Student: The target is a Nudix hydrolase domain-containing protein from Ascomycota: MASGSSSNRTMESRTGRSKQRYNSKGERLVAGVVPLTEDRLYVLLIQSTRRKGWVLPKGGWESDEECTEAAEREAWEEAGIVIRIDYDLGEVLDSRPPKKLSKDAPKALYHFYEAIVLSEEANWPEKHKRERQWFTYTQAKEALVDRPELLQALELCTMHRT

The starting minibinder is: SVEVFSRRLPEHLRVLREVMRERLARAGGEESPEEVFEVLKKQLEGQVRLAKRRLRKEAGGDEAQAAADAAVLEALKEELAEKLRRVAQ

In silico complex, binder last:
Amino acid sequence: MASGSSSNRTMESRTGRSKQRYNSKGERLVAGVVPLTEDRLYVLLIQSTRRKGWVLPKGGWESDEECTEAAEREAWEEAGIVIRIDYDLGEVLDSRPPKKLSKDAPKALYHFYEAIVLSEEANWPEKHKRERQWFTYTQAKEALVDRPELLQALELCTMHRT
Amino acid sequence: SVEVFSRRLPEHLRVLREVMRERLARAGGEESPEEVFEVLKKQLEGQVRLAKRRLRKEAGGDEAQAAADAAVLEALKEELAEKLRRVAQ
């Protein structure tokens, strides 16, 4: 996998071809990754497309893939990285009040993995609309302060807390 | 190999124990020790499932090797889950 870092990756983001997965409670299943440097000192964040700020790479888990494959695909599509998943961080609940804004949208159940970034490619599907940046743990906590579900994933990973 | 995962699981447990201590020490006290333990136990169980899946692929259809690998990981999982529970108490 790492030996041909860009040779097996599509440059197109997936759209509309596979069905989004939901669980029996109707929650949308989302796969995501906490992508670290090999020394575990830095985590990679990407710009949010919906609002200003930084987020972890994540997206819908679709019918034709395993959850880890969805996480790897989203890391490639959104962040241009090839990863090795090392740890399952489990399901992470949105701790914001459920009645805050939306009553129509299904809740999302996030499943996060910790991964080591094997390579960063210069061109990737969403380069034109997303920047990527490395953060220390402390910087990432500040960047994610308004996203408690993402902060939970960060707090469970093994990166050094510098 | 199973040796790689056998080293990684205890290392991950060390992080989980620190996470548990941090959550239980938070002001507000909204999570009980039992709630935090169950969340972190599920994370450990997920690690074992991930490891088993990968080792089965490495075994390439060798059922005896896959079963031996799985047994090692299950025994380690039980040991580490007990250590994690003791922190919650």

All structures and effects here come from computation rather than experiment.

Where does a design with tyrosine in place of the binder's His12 and phenylalanine in place of Arg54 land relative to the start?

Tutor: Far above it in predicted binding. His12 lies against target Tyr87, while Tyr12 also reaches target Leu89 and Thr158 and hydrogen-bonds to the backbone of Leu156. Phe54 gives up arginine's hydrogen bond to the backbone of target Ile85 and only grazes that residue. Tyrosine looks the likelier contributor, though the mutations come together. Both carry forward into the template, the best design so far.

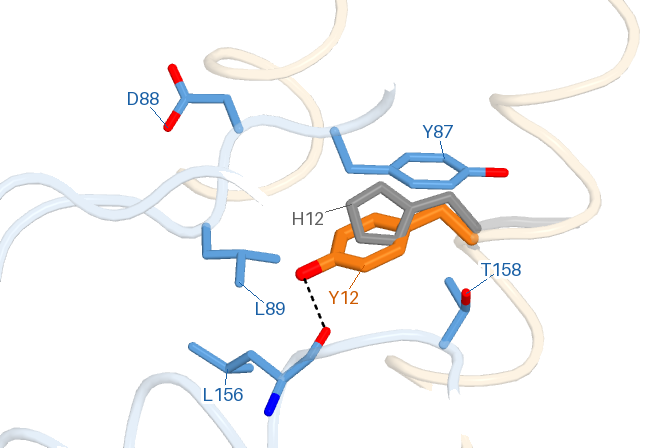
Tyrosine in place of His12 near target Tyr87, Leu89, Leu156 and Thr158, with the old side chain gray, the new one orange and target residues blue. Throughout, dashed lines are the polar contacts of just the one model drawn; only those that persist from model to model count as bonds in the text.

Student: Would the template bind better or worse with alanine in place of Arg8 and phenylalanine in place of Glu18?

Tutor: Far worse, the prediction says, with no reliable placement on the target. Binder Arg8 forms a salt bridge with target Asp86 and rests against Tyr87, whereas binder Glu18 has no stable contact. Small, uncharged alanine probably cannot do arginine's job.

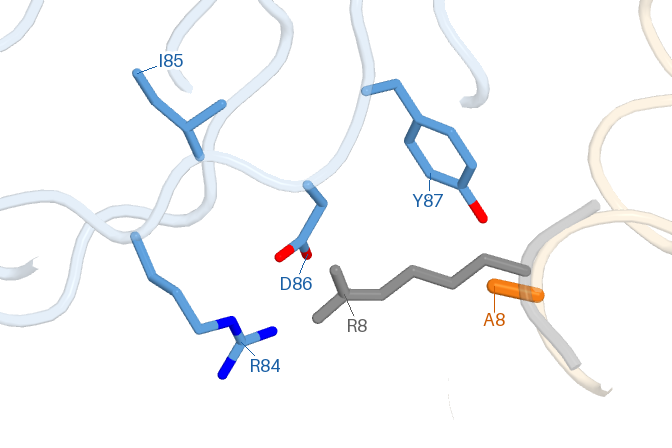
Alanine in place of Arg8, overlaid on the template's pose beside target Arg84, Asp86 and Tyr87.

Student: What do phenylalanine in place of Tyr12 and serine in place of Glu58 do to affinity?

Tutor: They lower predicted affinity sharply. Phe12 keeps target Tyr87 but loses Leu89, Thr158 and the hydrogen bond to Leu156. Binder position 58 makes no lasting contact either way, so the missing hydroxyl is the likely cause: its bond may hold the ring against its neighbours.

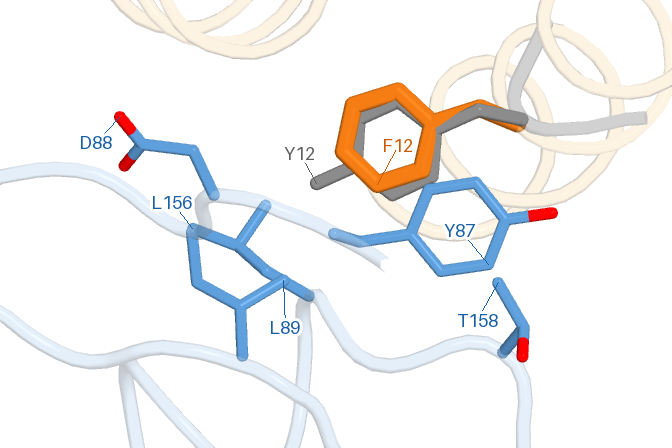
Phenylalanine in place of Tyr12, with target Tyr87, Leu89, Leu156 and Thr158.

Student: In which direction do lysine in place of Arg8 and methionine in place of Gln47 push binding?

Tutor: Steeply downward, as modelled. Lys8 keeps the positive charge but not the salt bridge, which suggests that arginine's reach and shape matter. Met47 still touches target Tyr87 but lacks the amide that bonds to the backbone of target Asp88. The binder shifts, and its Tyr12 loses its hydrogen bond too.

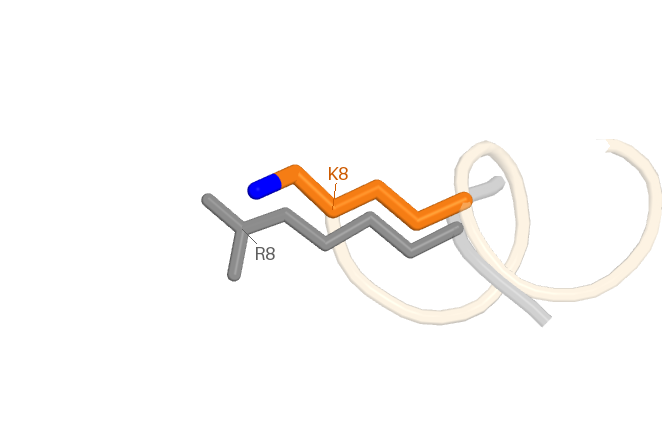
Lysine in place of Arg8, with the template overlaid on the new pose.

Student: What is the expected effect of tyrosine in place of Leu16 and leucine in place of Gln43?

Tutor: They are expected to diminish binding. Leu16 only brushes target Leu156, and Tyr16 meets target Tyr87 instead. Gln43 sits against target Leu156, where Leu43 makes just glancing contacts. The binder moves and its Arg8 loses its packing, perhaps to accommodate the larger ring.

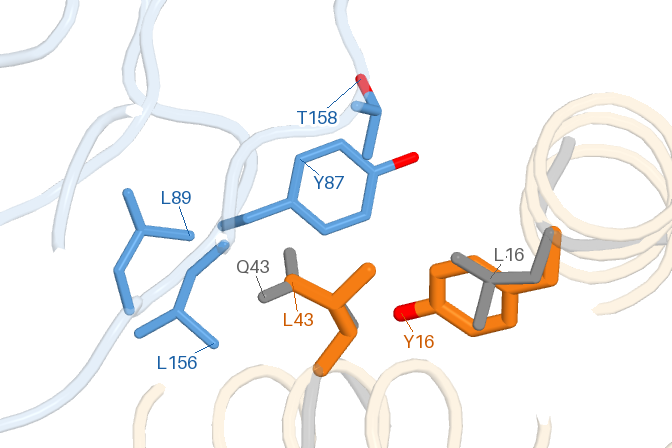
Tyrosine in place of Leu16 and leucine in place of Gln43, in the new pose near target Tyr87, Leu89, Leu156 and Thr158.

Student: Classify valine in place of Glu31 with serine in place of Ala59: affinity-enhancing, affinity-reducing or neutral?

Tutor: Affinity-enhancing, by prediction, and this design becomes the template. Position 31 is in a binder loop and 59 in the second helix. Neither has a stable target contact before or after, so contacts don't explain the gain.

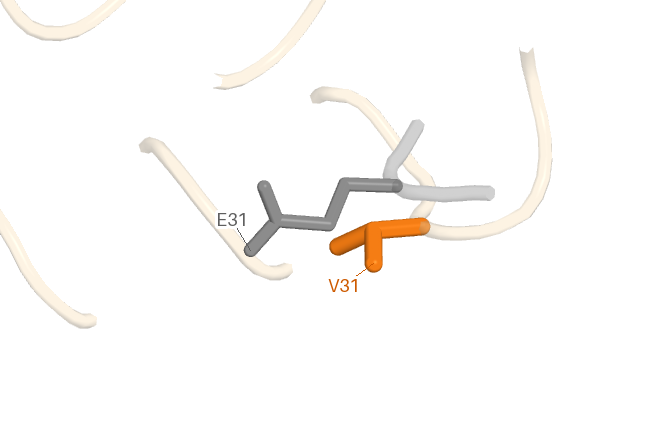
Valine in place of Glu31, with no target residue close enough to draw.

Student: Where does a design with glutamate in place of Lys41 and isoleucine in place of Gln43 land?

Tutor: Far below the new template in predicted binding. Position 41 has no steady partner either way, while Ile43 only skims target Leu156, against which glutamine rests. The binder shifts, and its Tyr12 loses target Leu89. A branched, nonpolar side chain may fit position 43 poorly, though the charge reversal could contribute.

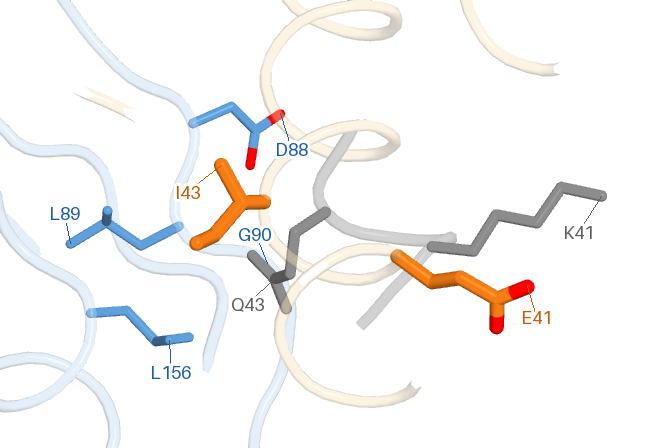
Glutamate in place of Lys41 and isoleucine in place of Gln43, with target Asp88, Leu89, Gly90 and Leu156.

Student: Would binding be better or worse with asparagine in place of Arg14 and tryptophan in place of Phe54?

Tutor: Worse, according to the prediction. Asn14 removes a positive charge near target Arg40, which ought to ease repulsion. But Phe54 now lies against target Ile85 in the template, and Trp54 loses that contact, possibly because the bigger ring doesn't fit.

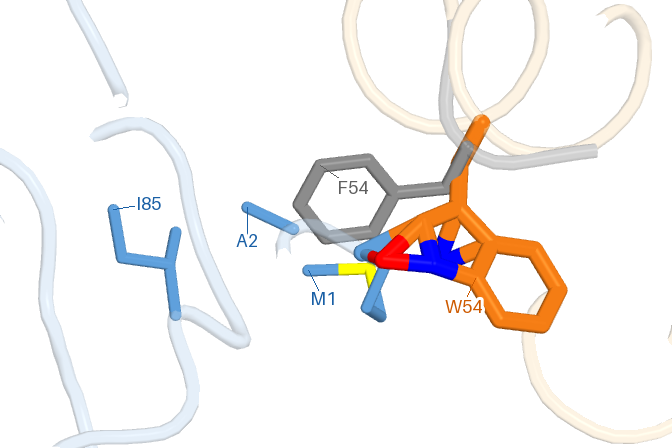
Tryptophan in place of Phe54, with target Met1, Ala2 and Ile85.

Student: What do lysine in place of Val39 and glutamine in place of Phe54 do to affinity?

Tutor: Nothing meaningful; predicted affinity holds steady and the template stays. Position 39 has no lasting contact in either form, and Gln54 only grazes target Ile85. An aromatic ring at 54 therefore seems dispensable.

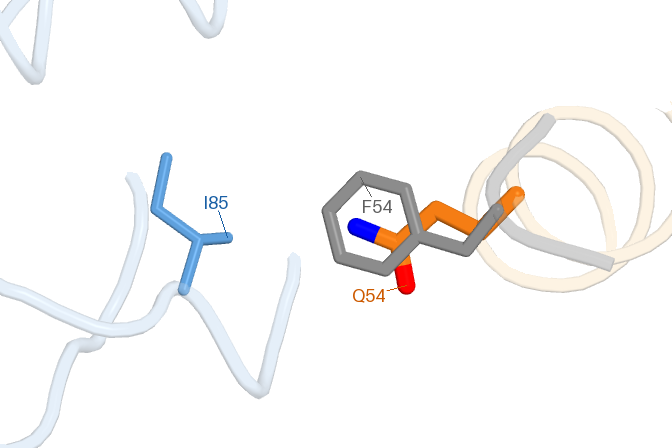
Glutamine in place of Phe54, beside target Ile85.

Student: Which way do histidine in place of Arg8 and serine in place of Glu22 push binding?

Tutor: Far downward in the prediction, which finds no dependable bound arrangement. Removing Glu22 should relieve repulsion from target Glu155, so suspicion falls on His8, shorter than arginine and mostly uncharged, and thus a poor partner for target Asp86.

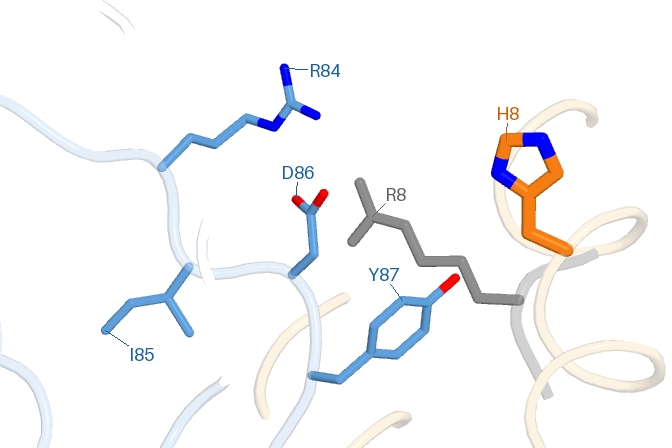
Histidine in place of Arg8, with target Arg84, Ile85, Asp86 and Tyr87.

Student: What effect is expected from arginine in place of Leu16 and phenylalanine in place of Leu50?

Tutor: Binding is expected to diminish greatly. Arg16 gains a salt bridge to target Glu155 and hydrogen bonds to the backbone there and at Leu156, but approaches the target's positive Arg161. Phe50 covers target Tyr87 and Asp88 as leucine does. Meanwhile, binder Tyr12 loses target Leu89 and its bond to Leu156, and binder Glu11 its bond to target Tyr87. The new contacts may displace more valuable ones.

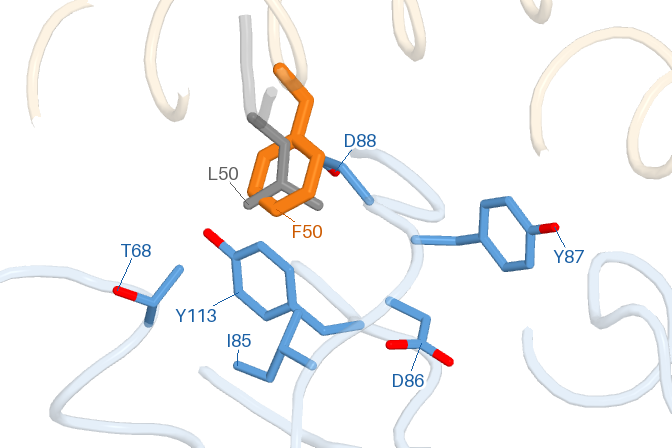
Phenylalanine in place of Leu50, with target residues including Tyr87, Asp88 and Tyr113.

Student: How would you classify phenylalanine in place of Arg8 with glutamine in place of Phe54?

Tutor: Strongly affinity-reducing, as computed. Neither new residue keeps a stable contact, the binder shifts, and its Tyr12 loses target Tyr87, Thr158 and the bond to Leu156. Since Gln54 is tolerated alongside Lys39, replacing Arg8 is the probable cause.

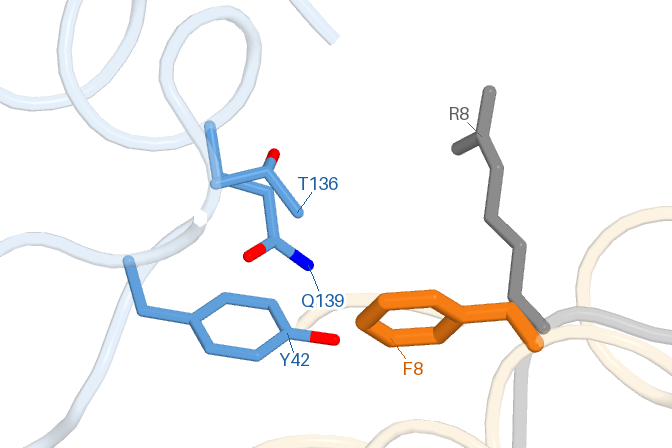
Phenylalanine in place of Arg8, with the template overlaid on the new pose near target Tyr42, Thr136 and Gln139.

Student: Where does a design with tyrosine in place of Arg8 and phenylalanine in place of Gln47 land?

Tutor: Far below the template, with no trustworthy predicted pose. These rings can reproduce neither the salt bridge to target Asp86 nor glutamine's bond to target Asp88, which plausibly explains the drop.

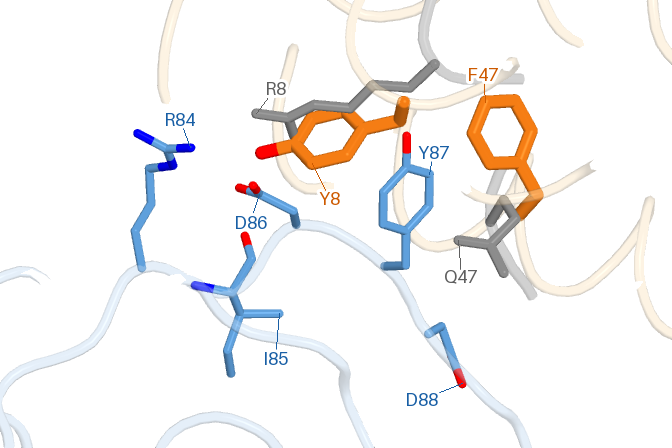
Tyrosine in place of Arg8 and phenylalanine in place of Gln47, overlaid on the template's pose along target Arg84 to Asp88.

Student: Would binding be better or worse with asparagine in place of Ser6 and alanine in place of Ser59?

Tutor: Far worse, as modelled. Neither position steadily touches the target before or after, so contacts offer no explanation. Ala59 undoes one mutation of the earlier beneficial pair, hinting that serine matters, but Asn6 could equally be responsible.

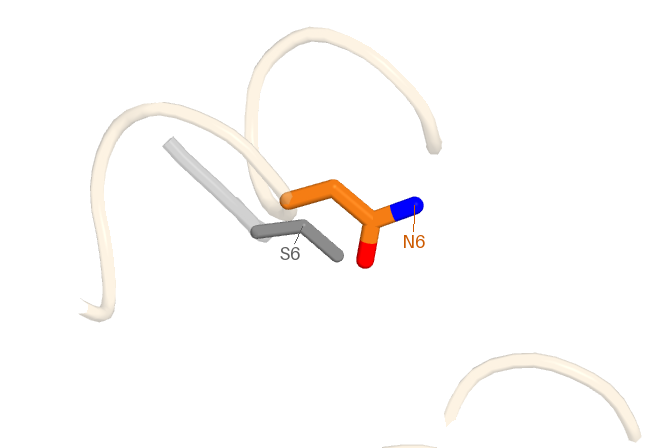
Asparagine in place of Ser6, with no target residue near enough to show.

Student: What do serine in place of Arg8 and histidine in place of Glu22 do to affinity?

Tutor: They greatly lower predicted affinity, and no convincing complex emerges. Serine is short and neutral, and removing the negative charge near target Glu155 apparently cannot compensate for losing arginine's hold on target Asp86 and Tyr87.

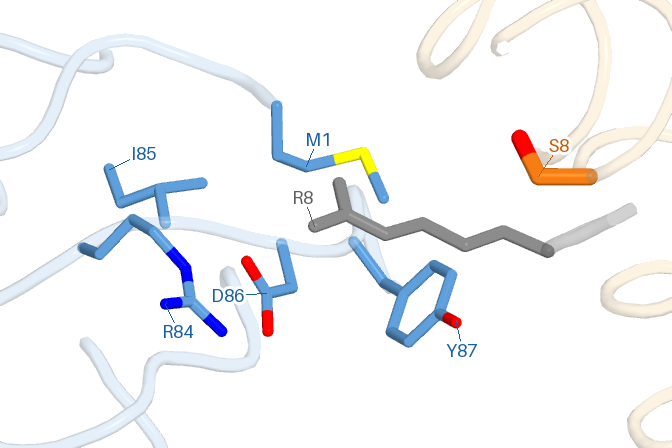
Serine in place of Arg8, with target residues including Arg84, Asp86 and Tyr87.

Student: In which direction do proline in place of Arg23 and leucine in place of Gln43 push binding?

Tutor: Sharply downward in the prediction, leaving the binder's placement uncertain. Proline removes a salt bridge to target Glu155 and probably disrupts the first helix. Leucine may also loosen the contact with target Leu156, so the blame can't be divided.

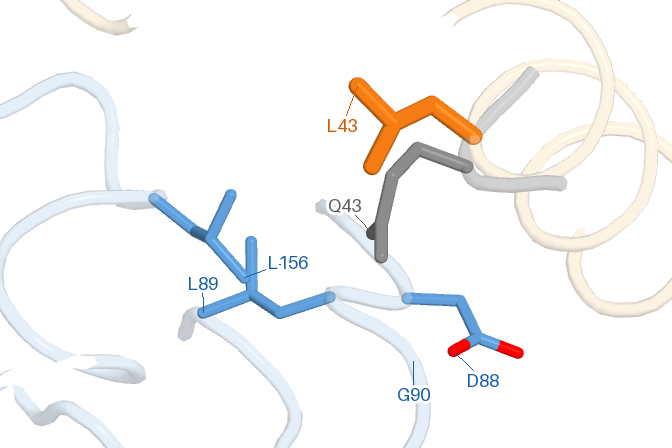
Leucine in place of Gln43, with target Asp88, Leu89, Gly90 and Leu156.

Student: Which design is best overall?

Tutor: The template carrying Tyr12, Val31, Phe54 and Ser59, predicted to bind far better than the start, with a confidently modelled interface: SVEVFSRRLPEYLRVLREVMRERLARAGGEVSPEEVFEVLKKQLEGQVRLAKRFLRKESGGDEAQAAADAAVLEALKEELAEKLRRVAQ

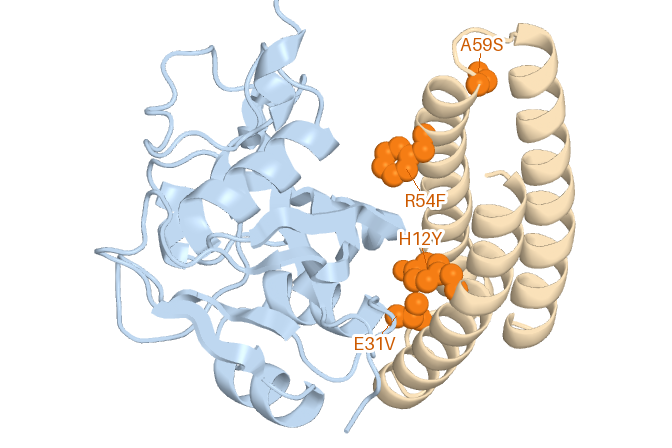
The final complex, with the target pale blue, the binder pale orange and side chains that differ from the start as orange spheres.

Student: What does this target want from a binder?

Tutor: The predictions favor two helices packed around target Tyr87 and secured by polar contacts, though paired mutations make each residue's role an inference. On the binder, they favor arginine at 8 for target Asp86, tyrosine at 12 to pack while bonding to the backbone of target Leu156, and glutamine at 47 for the backbone of target Asp88. Binder Gln43 and Leu50 add packing, and Arg23 and Arg26 pair with target Glu155. Position 54 accepts phenylalanine or glutamine, and Val31 with Ser59 is worth keeping, although unexplained.

They disfavor designs that replace the binder's Arg8, remove the Tyr12 hydroxyl, make 43 or 47 nonpolar, enlarge 16, put tryptophan at 54 or introduce proline at 23. Extra contacts are not predicted to pay when they dislodge the binder's Arg8 or Tyr12.